# Reading a nanobody interface on a putative acetyltransferase

The target was a putative acetyltransferase from Negicutes bacteria of the class Negativicutes, and the sequence used may be one domain of the protein.

Target sequence: MLHAEFLEHLIEDEEKIRQEVFVSEQGFENEFDDIDNIATHMTLYNDADAVGCCRFFPGEEKGEYIIGRMAVRKASRGQSMGRRILEMAIQHLKDTGASKISLSAQVQAKGFYEALGFQAKGNVYMDEHCPHIHMEKLL

The site mixed acidic and hydrophobic residues. It included the target's helical D34, I35, N37 and I38, strand residues such as F57, E64, I66 and Y125, and a loop running from G59 to E61. The binder was a 117-residue nanobody.

Starting design: QLQLVESGGGLVQAGGSMRLSCAASGSIIGSAMGWHRQAPGKQRELVAAIIGDLIKYDDSVKGRFTISRDNTKNTVYLQMNSLKVEDTAVYYCARVLYEQFPKEQYWGQGTQVTVSS

A model of the two together, with the target as the first chain:
Amino acid sequence: MLHAEFLEHLIEDEEKIRQEVFVSEQGFENEFDDIDNIATHMTLYNDADAVGCCRFFPGEEKGEYIIGRMAVRKASRGQSMGRRILEMAIQHLKDTGASKISLSAQVQAKGFYEALGFQAKGNVYMDEHCPHIHMEKLL
Amino acid sequence: QLQLVESGGGLVQAGGSMRLSCAASGSIIGSAMGWHRQAPGKQRELVAAIIGDLIKYDDSVKGRFTISRDNTKNTVYLQMNSLKVEDTAVYYCARVLYEQFPKEQYWGQGTQVTVSS
Repeated sequence: MLHAEFLEHLIEDEEKIRQEVFVSEQGFENEFDDIDNIATHMTLYNDADAVGCCRFFPGEEKGEYIIGRMAVRKASRGQSMGRRILEMAIQHLKDTGASKISLSAQVQAKGFYEALGFQAKGNVYMDEHCPHIHMEKLL
Repeated sequence: QLQLVESGGGLVQAGGSMRLSCAASGSIIGSAMGWHRQAPGKQRELVAAIIGDLIKYDDSVKGRFTISRDNTKNTVYLQMNSLKVEDTAVYYCARVLYEQFPKEQYWGQGTQVTVSS
């Protein structure tokens, strides 16, 4: 049974997913940071198994929230878990009064976010070795 | 190249107050800013953090310490009131840039705060 946990601190289940996906698989060096200490963290579980995560925090614009670190464990891919994570996070943010969601998408995932109503804004830029693009969704 | 410089530390008696400053060499807009501390023989721990209007404090300092920032001066402050001997530590300013790149966490050199009984 799928359920989400929302916590105001980073937990080991999320750390392991982010280590596996972003560090081991994708080669990022600057994965964990102080935003982890202040953000809301969402971990998606299938029964006892952590399958994916994201974090979110307020942006510079009133009503704006930034979603980041969206990851699905390799063994759980191909089952629409990324969509479920994003939909649950967005609904949570709507329920707390958010009006706009922003994120820095890896370019290869642009189509995924577009299918969920996000629009790209601005130009492609590099985050370490990985091309990214800013994307937004009005709620 | 971004630099963070802490100032305002020193010696203070228990019950006293002190204000720390962290001056950044560039804009702090689009950044999460924070203060950490490291007491002798202990690990560095978060004291306070600020992103936009969201502020978080460690429970041990809540109600006594206040973090604030001035974007026009690219400076973050930590007002410390009702100081206790256990607040003695080196205090470090930290910055995470989330709206510009590179996305790295930067640290200042630290400033010593010593609270005497």

Nothing was measured in a lab: the structures and effects on binding were all computed. Positions are numbered sequentially along each chain, without an antibody numbering scheme. Each trial changed the running best, which at first was the starting design.

## CDR3 beside the target's helix

The first trial changed Q to A at position 105. The glutamine had rested against the target's D34, hydrogen bonding to its side chain and backbone. One would expect this variant to bind far more weakly than the running best. It could not be placed reliably on the target, which suggested that the lost bonds had helped anchor the nanobody. Q105 stayed.

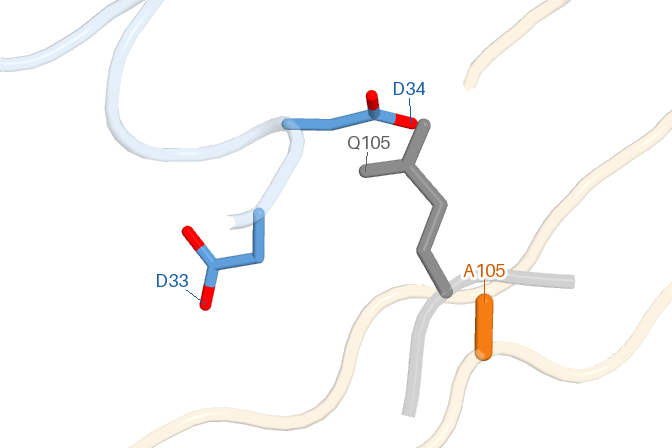
Q to A at position 105, with the old side chain in gray, the new one in orange and the target's D33 and D34 in blue. These views use one predicted model apiece and draw its polar contacts as dashes; the discussion ignores those that don't recur across predictions.

## The CDR1 and CDR2 surface

Next came G to V at position 52 in CDR2, where glycine had made no lasting contact with the target. With this change, predicted binding went up sharply. The valine lay against the target's G59 and E60, probably filling space that glycine, with no side chain, had left empty. V52 was carried forward.

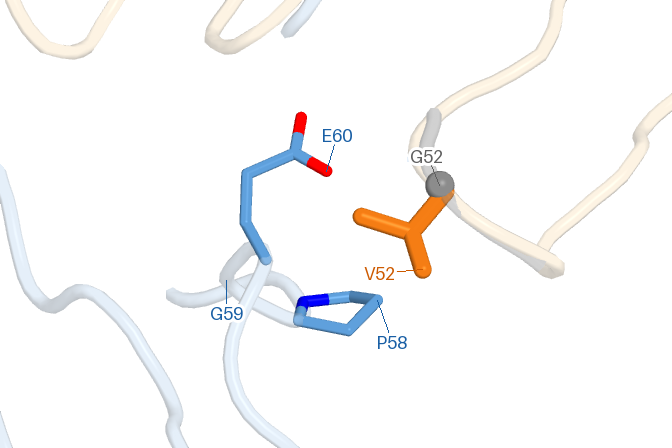
G to V at position 52, with the target's P58, G59 and E60.

In CDR1, the change was S to R at position 31, whose serine had only grazed the target's E60. The affinity prediction was a steep decline from the running best. No dependable arrangement of the complex emerged, so contacts could not explain the result, though arginine may have been too large for the spot. The serine was kept.

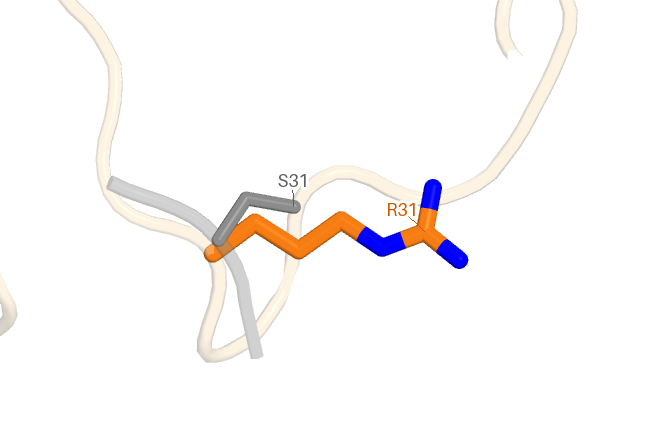
S to R at position 31, overlaid on the earlier design's pose, with no target residue near enough to draw.

Back in CDR2, a trial changed A to Y at position 49. The alanine had been just within reach of the target's I38. For this variant, modelled binding deteriorated greatly. The tyrosine met the target's D34 and I38, but its ring may have crowded a helix that other binder residues already held. Extra contact did not mean a better fit, and A49 remained.

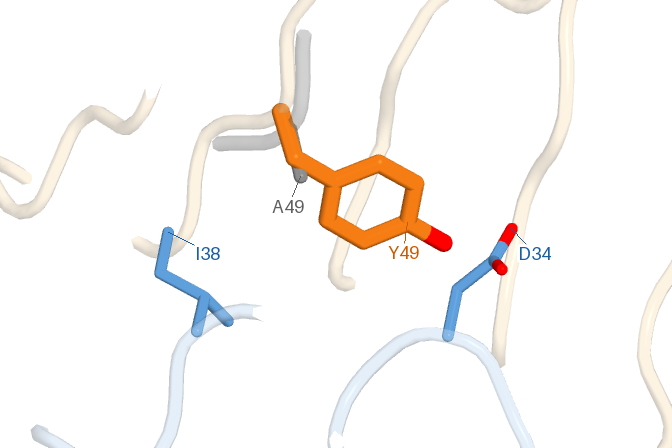
A to Y at position 49, with the target's D34 and I38.

## CDR3 along the target's strands

The next change was F to P at position 101, where phenylalanine had brushed the target's Y125, M126 and D127. Swapping in proline left the nanobody a stronger predicted binder. The proline settled against the target's Y125. Nearby, the binder's K103 gained a hydrogen bond to the target's S104 and no longer sat near the like charge of the target's R69, while the binder's E104 reached the target's N30. Proline restricts the backbone, so it may have set the whole loop in a more suitable shape. P101 joined the running best.

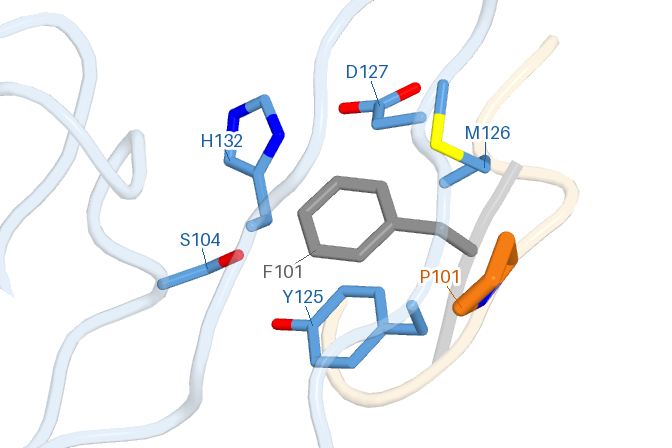
F to P at position 101, with the target's S104, Y125, M126, D127 and H132.

Then came E to Y at position 99. The glutamate had made only faint contact with the target's E60 and Y125. With tyrosine there, recognition of the target was predicted to improve. The new residue lay against the target's E60, E64 and I66, hydrogen bonding to E64 and to the backbone of E60. A neutral ring with a hydroxyl group plausibly suited this acidic, partly hydrophobic patch better than another negative charge. Y99 was adopted.

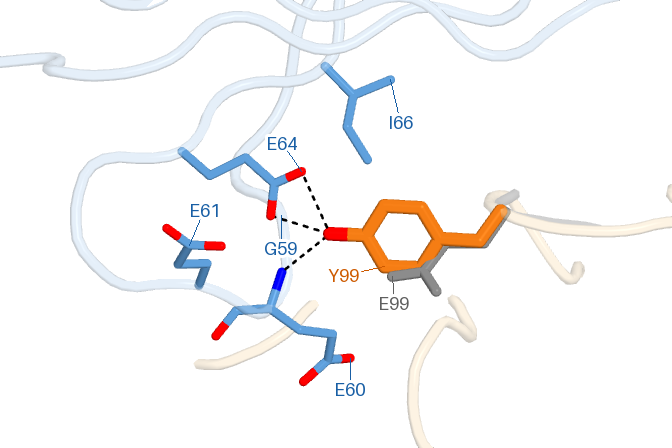
E to Y at position 99, with the target's G59, E60, E61, E64 and I66.

## CDR1 at the acidic loop, CDR2 at the hydrophobic patch

A trial in CDR1 changed I to R at position 29, where isoleucine had leaned on the target's E60. One would expect this variant to bind about as tightly as the running best. Arginine kept that contact and added a salt bridge to E60. The attraction may have been offset by the cost of drawing charged groups out of water and fixing a flexible side chain. I29 stayed.

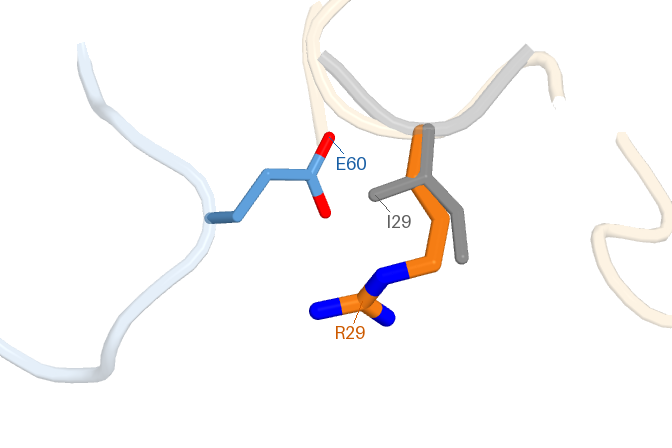
I to R at position 29, with the target's E60.

In CDR2, I to D at position 51 replaced a side chain nestled among the target's I35, I38 and F57. Once this change was applied, computed binding went down sharply, and the variant had no reliable placement. Burying a charge among those nonpolar residues would probably be costly. The isoleucine was retained.

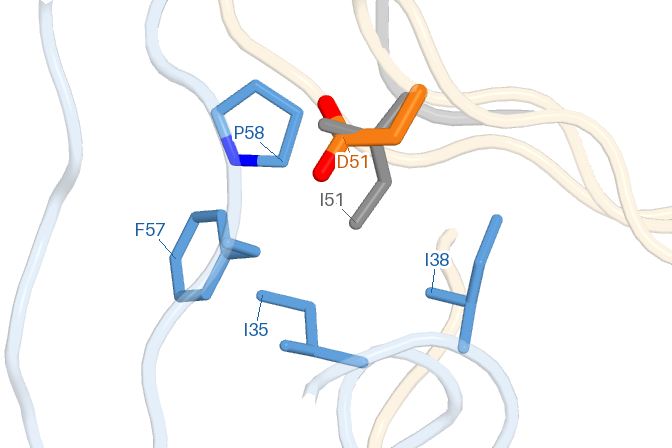
I to D at position 51, overlaid on the earlier design's pose, with the target's I35, I38, F57 and P58.

## CDR3 across the strands and helix

The following trial changed P to L at position 101, where proline had sat against the target's Y125. Predicted affinity declined from the running best. Leucine found no stable contact with the target. Since both leucine and phenylalanine trailed proline, backbone shape seemed to matter more here than hydrophobic bulk. P101 was kept.

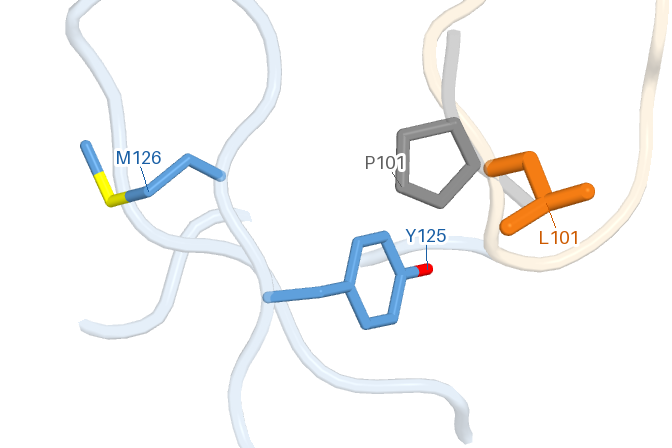
P to L at position 101, with the target's Y125 and M126.

Next was Q to H at position 105, replacing the glutamine bonded to the side chain and backbone of the target's D34. For this variant, binding was predicted to deteriorate. Yet histidine preserved those bonds and also touched the target's D33, and the binder's K103 gained a salt bridge to the target's D127. The contacts did not explain the decline, though a rigid ring might bond at less favorable angles. Glutamine remained.

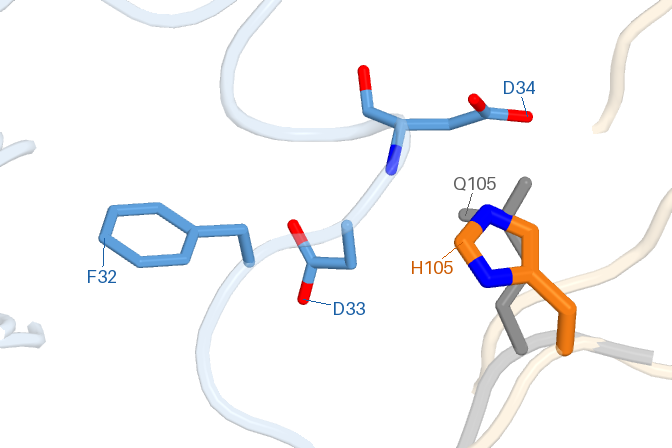
Q to H at position 105, with the target's F32, D33 and D34.

Another trial changed V to Q at position 96. The valine had fitted against the target's D33 and I35. Swapping in glutamine left a weaker predicted binder. It kept both neighbors and hydrogen bonded to D33, while the binder's K103 formed a salt bridge with the target's D127. However, the binder's Q105 lost its bond to the backbone of the target's D34. The longer side chain may have disturbed the fit along the helix, and V96 stayed.

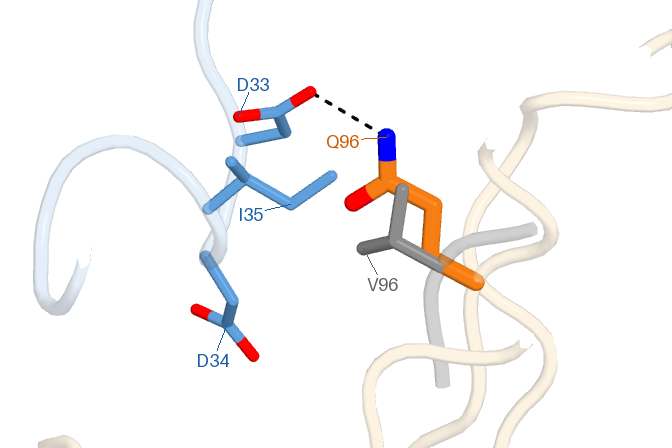
V to Q at position 96, with the target's D33, D34 and I35.

## The CDR3 tyrosines

Changing Y to F at position 99 removed only a hydroxyl group. The tyrosine had contacted the target's E60, E64 and I66, with hydrogen bonds to E64 and the E60 backbone. Modelled recognition of the target deteriorated. Phenylalanine merely skimmed the target's Y125, although the binder's K103 gained a salt bridge to the target's D127. The hydroxyl apparently helped seat the ring, and the change was dropped.

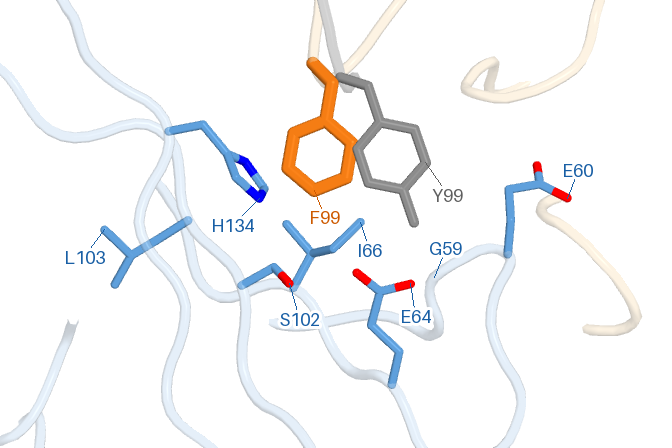
Y to F at position 99, with target residues including E60, E64 and I66.

The same tyrosine, with the same contacts, was replaced in the next trial: Y to D at position 99. One would expect this variant to bind more weakly than the running best. Aspartate made only glancing contact with the target's I66 and Y125, and the binder's K103 again paired with the target's D127. Like the original glutamate, it probably made a poor partner for the nearby acids, being negatively charged and unable to donate a side-chain hydrogen bond. Y99 remained.

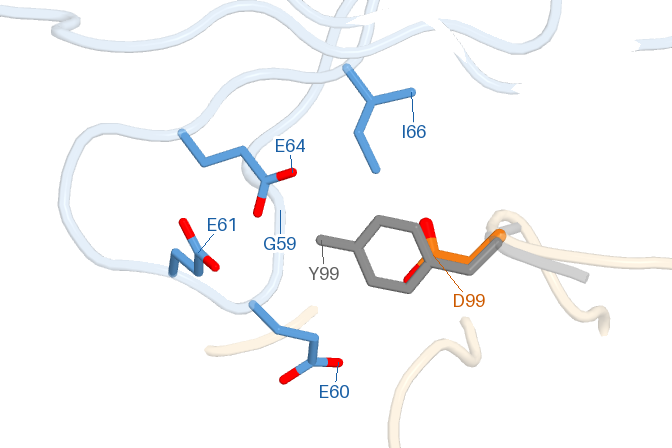
Y to D at position 99, with the target's G59, E60, E61, E64 and I66.

Next door, the change was Y to A at position 98. This tyrosine had spanned the target's I35, F57 and I66 and hydrogen bonded to its E60. With alanine in place, predicted binding went down. Of those partners, alanine reached only F57, and the binder's I51 lost touch with the target's I35. Elsewhere, the binder's K56 bonded to the backbone of the target's E8, and the binder's P101 met the target's M126. These gains apparently could not replace the ring's broad coverage, so Y98 was kept.

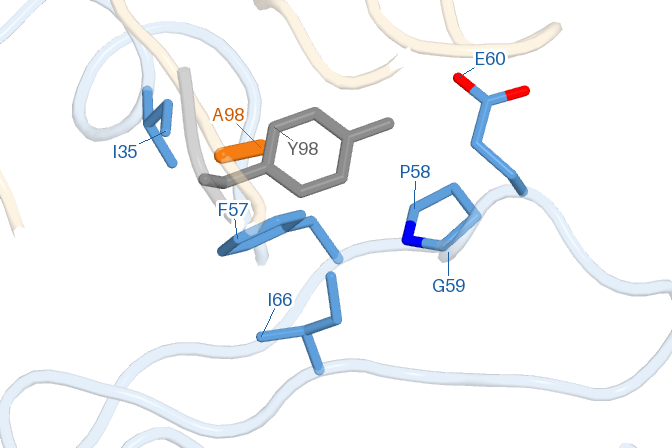
Y to A at position 98, with target residues including I35, F57, E60 and I66.

## CDR2 and the base of CDR3

In CDR2, a trial changed V to H at position 52, where valine had lain against the target's G59 and E60. The affinity prediction showed no real departure from the running best. Histidine covered the target's P58, G59 and E60 and hydrogen bonded to the backbones of P58 and G59, while the binder's K56 shifted its packing from the target's I38 to N37. Having a side chain against this loop seemed to matter more than its exact chemistry. V52 stayed.

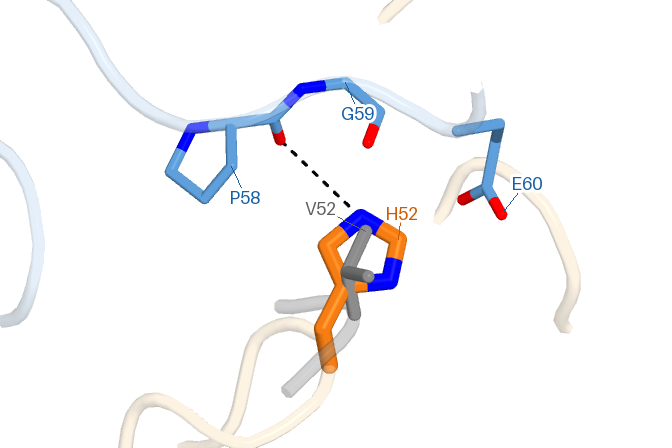
V to H at position 52, with the target's P58, G59 and E60.

Then came I to E at position 51, replacing the isoleucine that touched the target's I35, I38 and F57. For this variant, computed binding deteriorated severely, and no trustworthy bound arrangement emerged. Glutamate reaches farther than aspartate but fared similarly, suggesting that the difficulty lay in putting an acid on a hydrophobic patch. I51 was retained.

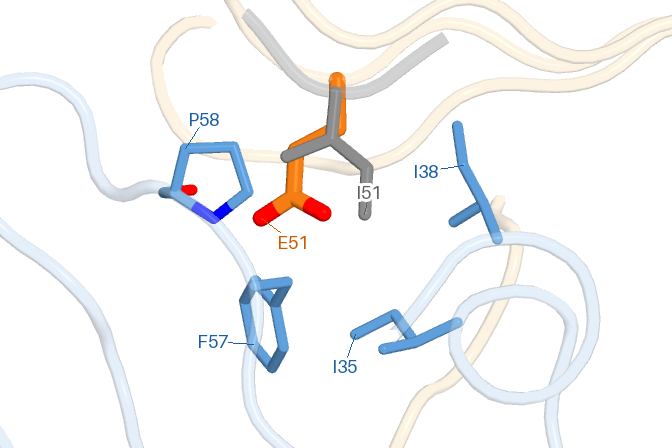
I to E at position 51, overlaid on the earlier design's pose, with the target's I35, I38, F57 and P58.

In CDR3, V to F at position 96 replaced the valine resting on the target's D33 and I35. Swapping in phenylalanine left a far weaker predicted binder. The ring touched the same residues. Elsewhere, the binder's K56 met the target's N37, and the binder's K103 touched the target's D127 but also approached the target's positively charged R69. Together with the glutamine result, this suggested limited room at position 96, with larger side chains unsettling the surrounding interface. The valine stayed.

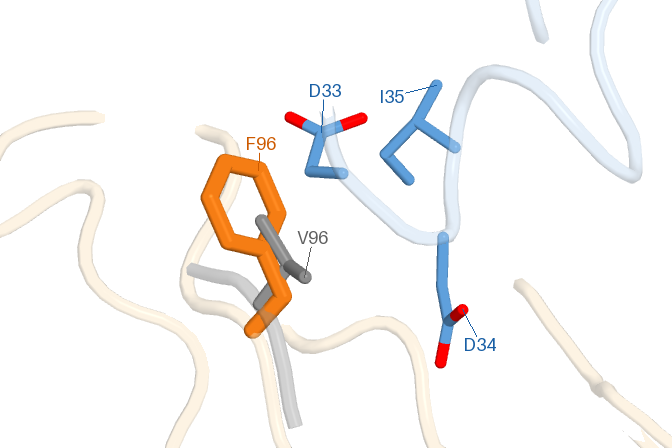
V to F at position 96, with the target's D33, D34 and I35.

## The whole interface

The best design overall carried G to V at position 52, E to Y at position 99 and F to P at position 101. It was predicted to bind far better than the starting design, and its interface was modelled with confidence.

Final design: QLQLVESGGGLVQAGGSMRLSCAASGSIIGSAMGWHRQAPGKQRELVAAIIVDLIKYDDSVKGRFTISRDNTKNTVYLQMNSLKVEDTAVYYCARVLYYQPPKEQYWGQGTQVTVSS

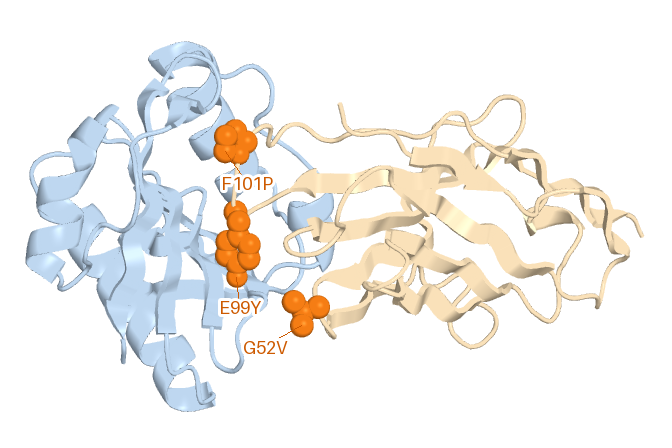
The final complex, with the target in pale blue, the binder in pale orange and the side chains that differ from the start as orange spheres.

The predictions favored a binder that covered the target's hydrophobic I35, I38, F57 and I66, using isoleucine at position 51 and tyrosine at 98. Around that center, they favored neutral hydrogen bond donors facing the target's acids: glutamine at binder position 105 for D34, and tyrosine at 99 for E60 and E64. They also preferred a compact valine at 96, proline at 101, and a side chain at 52 able to reach the target's loop, with valine and histidine serving about equally.

On the binder, the predictions argued against acids at 51 and 99, bulky replacements at 31, 49 and 96, and trimming 98 or 105 to alanine. An added salt bridge from position 29 brought no clear predicted benefit. Even on this acidic surface, the favored side chains were those whose size, shape and hydrogen bonding suited their own patch of the target.